# A nanobody against a YbbR-like domain

The surface this nanobody covers has two parts: an exposed β-strand, whose backbone offers hydrogen bonds, and a neighboring helical stretch rich in basic residues and leucines. It belongs to a YbbR-like domain-containing protein from Hydrogenothermaceae. Every structure and binding outcome here is computed, not measured.

Target sequence: MEKIRKPLLNNWYLKIFALFVAFLLWLNLNYFERAKFELVIPVEVINLPENYKVERIYPNKVNVSVEGNIKNLSRLKLSKIKAFCDASNVKIGENELPVIVQSKEKSLTIKKVEPSYIKVYIKH

Starting nanobody: DVQLVESGGGLVQPGGSLRLSCAASGDKWQFYAMGWYRQAPGKQRELVATIVRTAIRAYADSVKGRFTISRDNAKNTVYLQMNSLRPEDTAVYYCNAIYKRNEQKSVEYWGQGTLVTVSS

A model of the two together, with the target as the first chain:
């Protein structure tokens, strides 16, 4: 008994597979849409040594690009994104510190932080 | 009871500007978040811009650099300054506010919407 595998696989199964892939892509585009947002978040200074005071932070806010699912995005979740810089090793005067962005919300992905470094002026 | 009243919508040419306002009636002035959604014909409602408390502002990527959200807590009013308007910004814009007692409880209020049309 001769098997007619090649023509059926090439013509019928390929067409069905293509329709299935197109359907999955359609679902992905329509159901799991992801939106990009730019957040403007104030920078907090942490771990400041005793007797030191922050004179100035420049800039005192950073732009954070995030991506999340548009249908499930809650504005309440945006408040769980924080920006800070670690002042444990700062000197009196001008310090250039990296900005660390922390998100307690797993449904949001941090894409970019701008600027990535800020200037913190320290005095007694 | 809270009612959100939008104003400032209308017809504008591409590249033009509009300023939307949304005032909350009643005694509640401590909304956790206020913001703007829009819905174009045949599309799902999407978040345009929001301000959470007075510190965090978020913008959809499609409007960043062109739209600015601000809030006047004394008047319990949120504003959306829309510059460099494009035809794709044509939509009904809805004001939204969230009143929050704690992390687990919030009440959401919606305005009736104001139409913005950007066309030649």
């Amino acid at each position: 008994m001769e098997k007619i595998r090649k023509p059926l696989l090439n013509n019928w199964y390929l067409k069905i597979f293509a329709l299935f892939v197109a359907f999955l892509l359609w679902l992905n585009l329509n159901y799991f849409e992801r939106a990009k947002f730019e957040l403007v978040i104030p920078v907090e200074v942490i771990n400041l040594p005793e007797n030191y005071k922050v004179e100035r932070i420049y800039p005192n806010k950073v732009n954070v690009s995030v991506e999340g699912n548009i249908k499930n995005l809650s504005r309440l979740k945006l408040s769980k994104i924080k920006a800070f810089c670690d002042a444990s090793n700062v000197k009196i005067g001008e310090n250039e510190l990296p900005v660390i962005v922390q998100s307690k919300e797993k449904s949001l992905t941090i894409k970019k932080v701008e600027p990535s470094y800020i200037k913190v002026y320290i005095k007694h | 009871d809270v009612q959100l009243v939008e104003s400032g919508g209308g017809l504008v040419q591409p590249g033009g500007s509009l300023r939307l306002s949304c005032a909350a009636s009643g005694d509640k002035w401590q909304f956790y978040a206020m913001g703007w959604y829009r819905q174009a014909p045949g599309k799902q409602r999407e978040l345009v811009a929001t301000i959470v408390r007075t510190a965090i502002r978020a913008y959809a990527d499609s409007v960043k650099g062109r739209f600015t959200i601000s809030r006047d807590n004394a008047k319990n009013t949120v504003y959306l300054q829309m510059n460099s308007l494009r035809p794709e910004d044509t939509a009904v814009y809805y004001c939204n506010a969230i009143y929050k007692r704690n992390e687990q409880k919030s009440v959401e209020y919606w305005g009736q919407g104001t139409l913005v049309t950007v066309s030649s």

Numbering is sequential along each chain, not by an antibody scheme. Residues belong to the binder unless marked as the target's. Each candidate modifies the running best, initially the starting nanobody.

## CDR1 and CDR2

The first candidate, Y32→R, replaces a CDR1 tyrosine that rests against target L76 and hydrogen-bonds to target S79. The variant is predicted to be a compromised binder. It has no reliable pose, perhaps because arginine loses the ring's packing and brings positive charge to a basic surface.

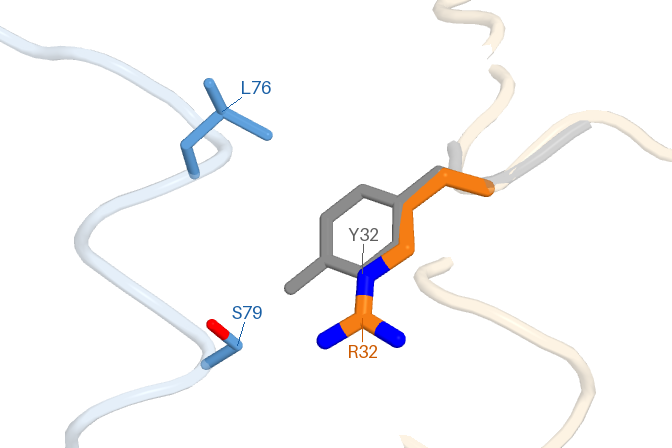
Y32→R overlaid on the earlier pose near target L76 and S79, with the old side chain gray, the new orange and target residues blue. Only one of the repeated predictions is pictured each time, with dashes for its possible hydrogen bonds; the discussion ignores those that don't recur across predictions.

V52→T/Y59→N alters two CDR2 residues: V52 grazes target R75 and S79, while Y59 pairs its backbone with target E38. The predicted effect on binding is unfavorable. No dependable pose emerges, and neither change can be singled out.

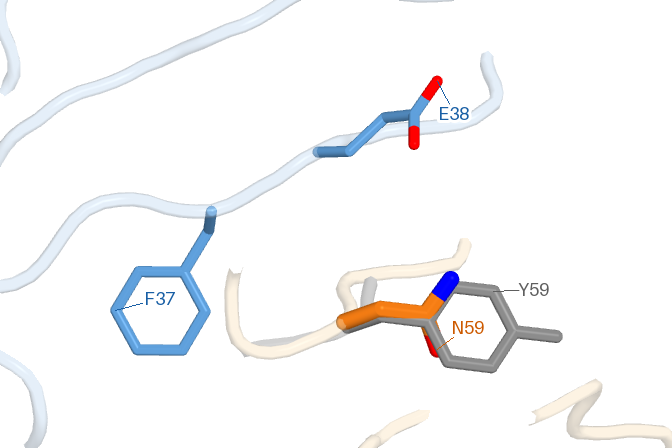
Y59→N beside target F37 and E38.

A33→D puts an acid at a CDR1 position with no steady target contact. It leaves the modelled hold tighter and is carried forward. D33 has no steady partner in this model either, and A58, A60 and I98 lose their packing on target L39, F37 and R75, respectively. Contacts do not explain the gain, though attraction to the basic helix might.

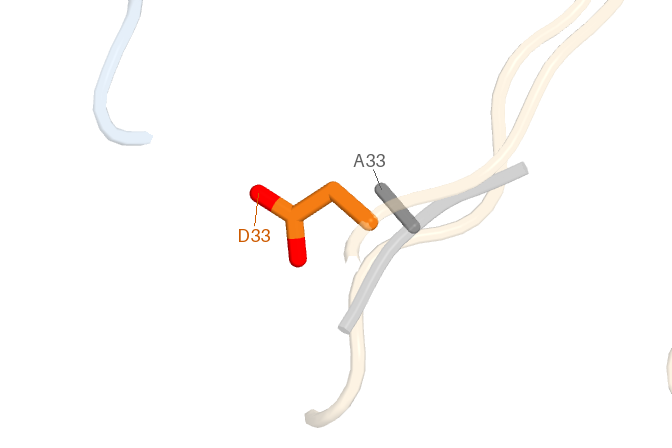
A33→D, with no target residue close enough to draw.

I56→T shrinks a CDR2 side chain lying against target I41 and I81. This variant is expected to bind more weakly. Threonine only skims target V40, I41 and P42. Lost hydrophobic contact may be the cost in this background, although A58 and A60 regain their packing and K64 forms a salt bridge with target E38.

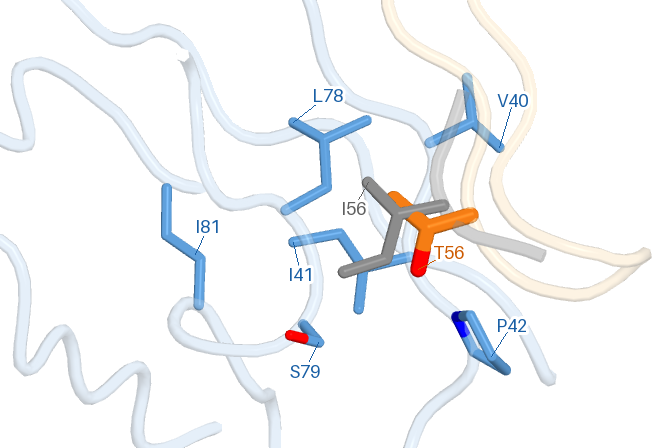
I56→T among target V40, I41, P42, L78, S79 and I81.

## CDR3 and CDR2

E103→P removes a CDR3 glutamate that lies against target K77 and forms salt bridges with target K77 and K80. The computed effect is roughly neutral, and the running best stays. Proline makes no lasting contact, suggesting that these bridges are dispensable.

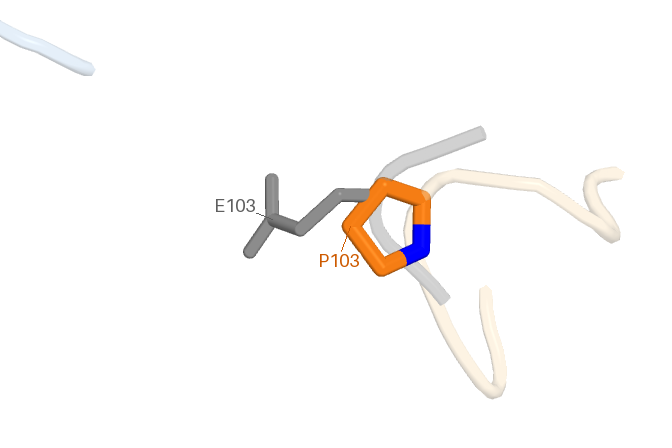
E103→P, with the old binder overlaid on the new pose.

E103→I replaces the same lysine-binding glutamate with a branched hydrocarbon. The predicted hold is far looser, with no trustworthy pose. Since proline is tolerated, charge loss alone is an unlikely cause; isoleucine may disturb the loop's shape.

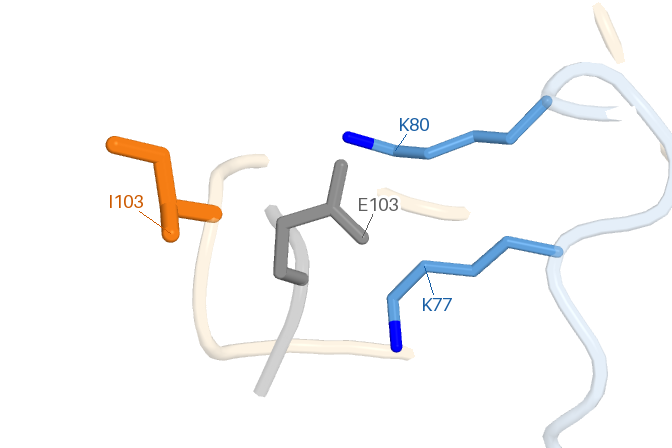
E103→I overlaid on the earlier pose near target K77 and K80.

R57→L/E103→D shortens that glutamate and replaces a CDR2 arginine, which pairs its backbone with target V40 and sits near the like charge of target K61. The variant is modelled as a poorer binder. Its placement is uncertain, and either change could be responsible.

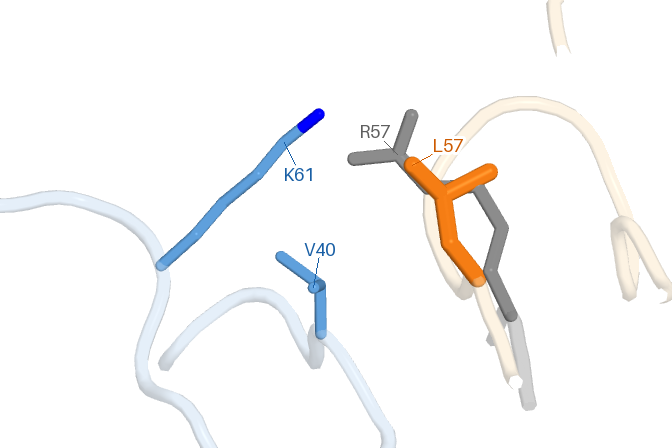
R57→L beside target V40 and K61.

Q104→G strips the side chain from a CDR3 residue with no persistent target contact. The predicted effect is strongly unfavorable, and no clear pose results. Contacts offer no explanation, but glycine may make the loop too flexible.

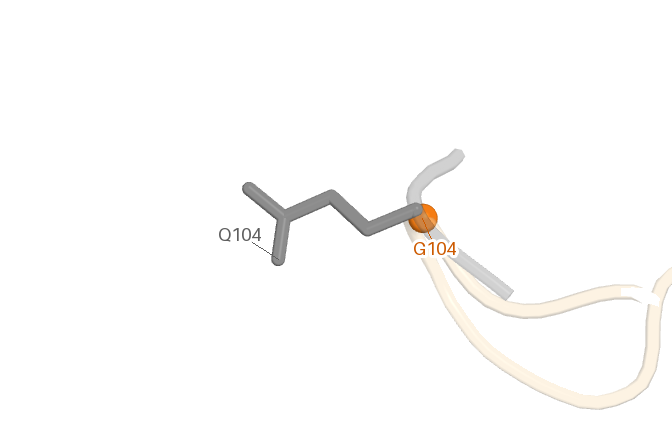
Q104→G overlaid on the earlier pose.

I56→L/I98→T reshapes the residue against target I41 and I81, along with a CDR3 residue that now just brushes target S74. The computed hold is much looser. Without a reliable pose or separate changes, the cause remains open.

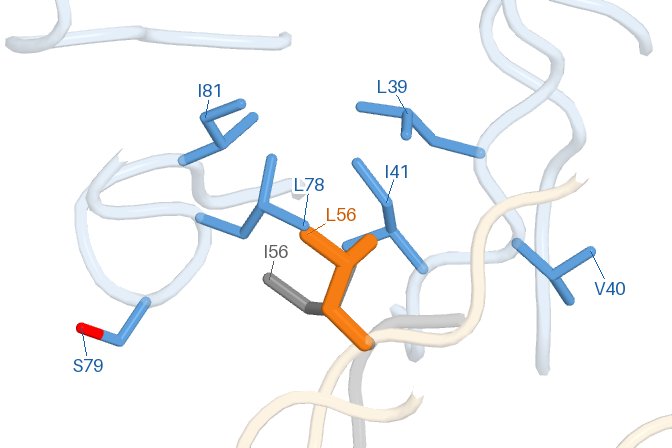
I56→L overlaid on the earlier pose near target L39, V40, I41, L78, S79 and I81.

## CDR2 along the target strand

R57→E reverses the charge near target K61, at the residue whose backbone bonds to target V40. The variant is predicted to be an improved binder and becomes the running best. E57 keeps the backbone bond and adds packing against target V40. Relief of charge repulsion probably contributes.

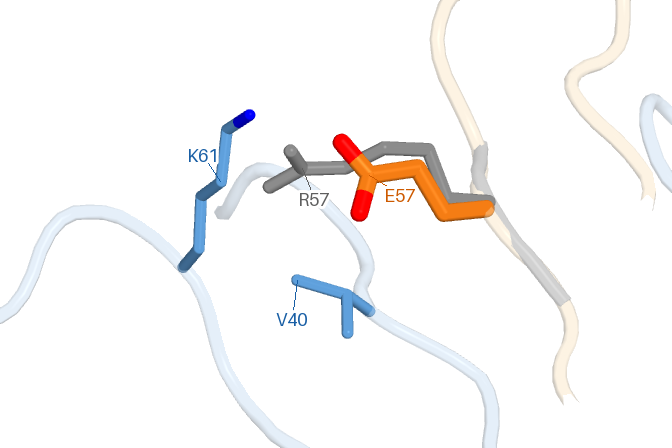
R57→E beside target V40 and K61.

V52→I/E57→S enlarges a valine now grazing target L78 and trims the glutamate lying on target V40. The expected effect on binding is sharply unfavorable. I52 presses against target L78 and S79, and A55, A58 and A60 gain strand contacts, but S57 keeps only its backbone bond. Crowding at 52 or loss of the acid could outweigh the added packing.

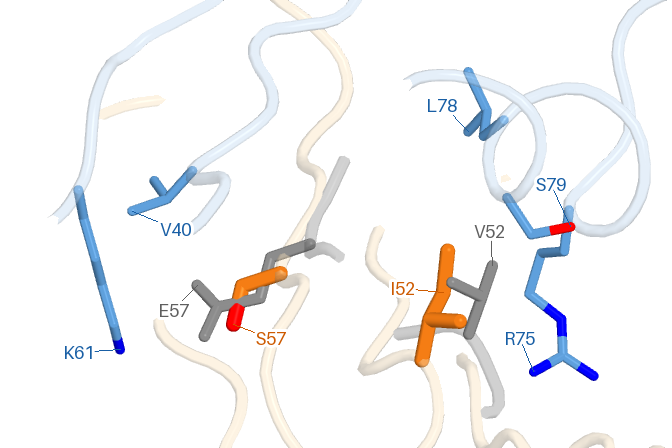
V52→I/E57→S with target V40, K61, R75, L78 and S79.

I56→T/A58→I shrinks the residue against target I41 and enlarges one that scarcely reaches target E38, L39 and L78. The modelled hold tightens, and both changes are kept. T56 touches the strand only lightly, while I58 nestles against target L39, L78 and S79, and V52 settles on target S79. As I56→T alone fares worse, I58 plausibly helps by bridging strand and helix, although the background now also includes E57.

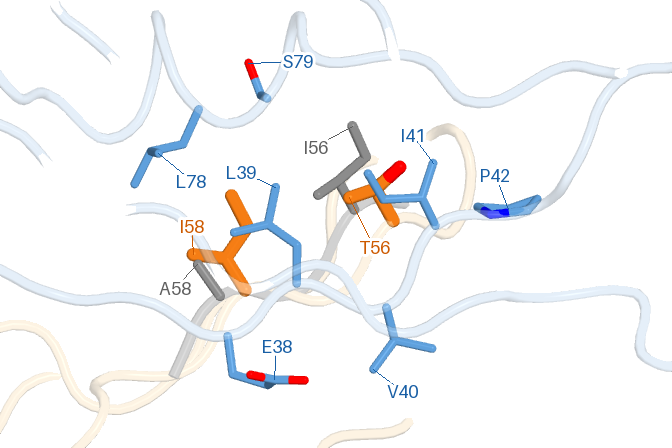
I56→T/A58→I with target E38 through P42, L78 and S79.

Y59→M replaces a tyrosine that covers target V40 and shares a backbone bond with target E38. The variant is predicted to be a severely compromised binder. Methionine keeps the bond but packs against target E38 instead. Despite new packing elsewhere, the running best's salt bridge from E57 to target K61 disappears, as does K100's contact with target L76. The ring may help seat CDR2 on the strand.

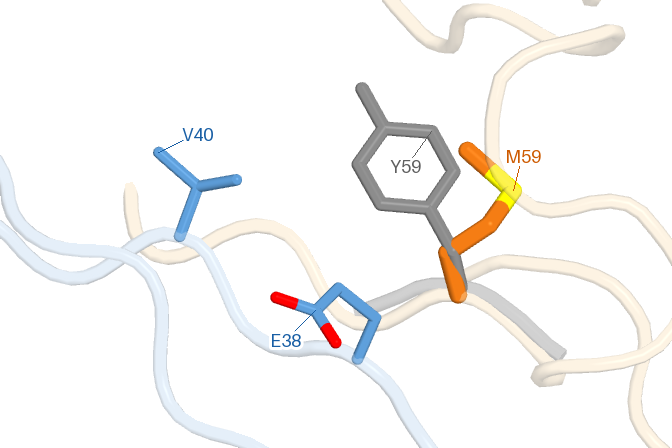
Y59→M beside target E38 and V40.

A55→G removes a methyl group from a residue at the fringe of target V40, P42 and K61. The computed effect is favorable, and the change joins the running best. G55 remains peripheral, but Y32 regains its hold on target L76 and S79, including the hydrogen bond, while K100 leaves target L76. Glycine may act indirectly, letting the binder settle differently.

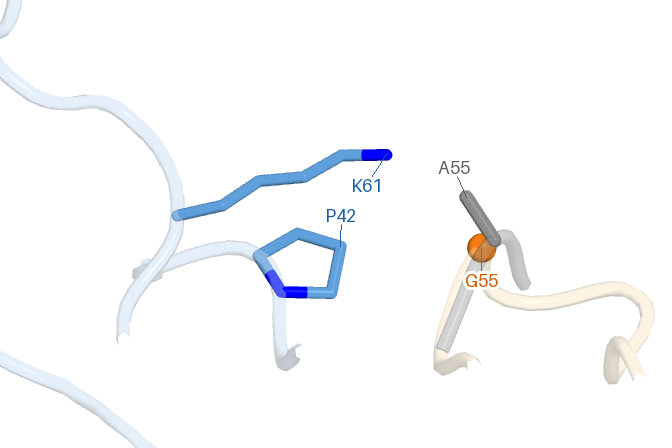
A55→G near target P42 and K61.

## Around the target helix

V52→F/I98→L alters the valine against target S79 and the isoleucine now against target R75 and L76. The predicted hold is far looser. F52 reaches target R75 and S79, L98 retains only target R75, and I58 gains target F37, but Y32 loses its helix contacts. The bulky ring may displace CDR1 from the helix.

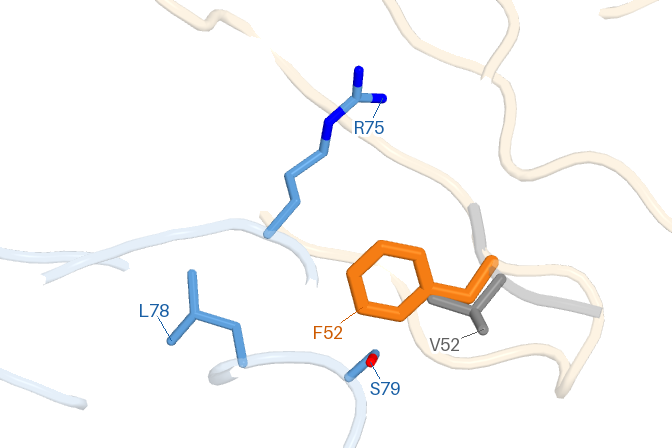
V52→F with target R75, L78 and S79.

V52→F alone replaces the valine on target S79 and leaves I98 intact. This variant is also modelled as a much poorer binder. F52, I58 and Y32 show the same gains and losses, so phenylalanine suffices for the damage, probably through crowding.

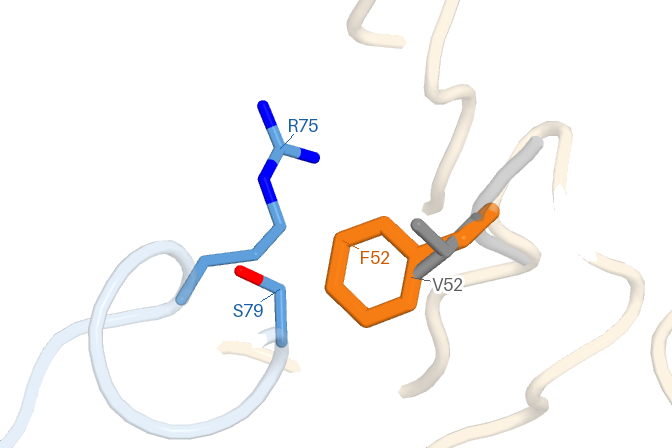
V52→F beside target R75 and S79.

D33→L removes an aspartate that, in the running best, lies against target R75 and forms a salt bridge with it. The predicted effect is unfavorable. L33 meets target L73 and L78, L47 also reaches target L73, and Y32 trades its contacts for hydrogen bonds to the backbone of target L76 and L78. Hydrophobic packing apparently cannot replace the charge pair.

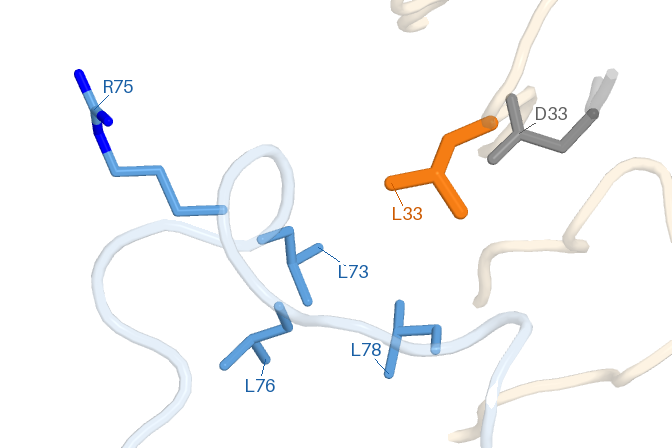
D33→L among target L73, R75, L76 and L78.

T56→R puts a long cation where threonine skims target L39 through P42. The expected hold is much looser, and no convincing pose emerges. Arginine may be too large here, or be repelled by nearby target K80.

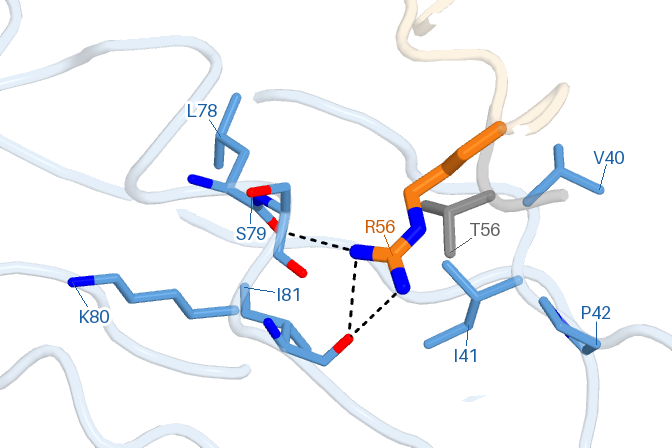
T56→R near target V40 through P42 and L78 through I81.

## The whole interface

The best design overall carries A33→D/A55→G/I56→T/R57→E/A58→I. It is predicted to bind far better than the start, with a confidently modelled interface.

Final nanobody: DVQLVESGGGLVQPGGSLRLSCAASGDKWQFYDMGWYRQAPGKQRELVATIVRTGTEIYADSVKGRFTISRDNAKNTVYLQMNSLRPEDTAVYYCNAIYKRNEQKSVEYWGQGTLVTVSS

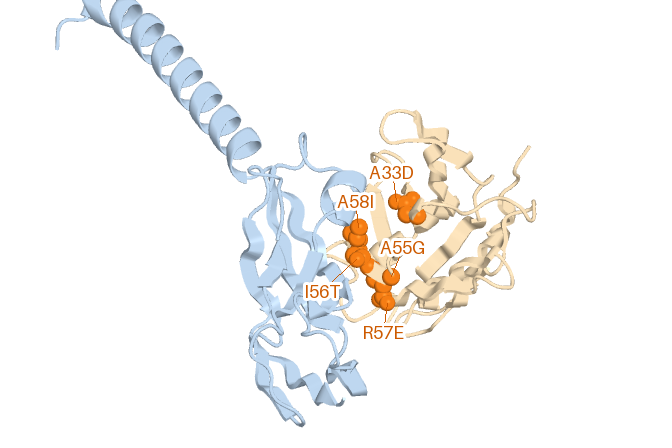
The final complex, with the target pale blue, the binder pale orange and side chains that differ from the start as orange spheres.

Along the strand, the predictions favor backbone pairing of E57, Y59 and D61 with target V40, E38 and K36, respectively. They prefer an acid at 57 facing target K61, tyrosine at 59 and glycine at 55. A hydrophobic isoleucine at 58 spans strand and helix, and threonine at 56 appears in an improved design only alongside it.

At the helix, they favor an acid at 33 facing target R75, which also hydrogen-bonds to Y37 and N96 and packs against I98. Tyrosine at 32 covers target L76 and S79, with a compact valine at 52 nearby.

The predictions argue against arginine at 32, 56 or 57, a bulky ring at 52, leucine at 33 and methionine at 59. In CDR3, they disfavor isoleucine at 103 and glycine at 104. Overall, they favor matched charge and well-fitted side chains over simply adding contacts.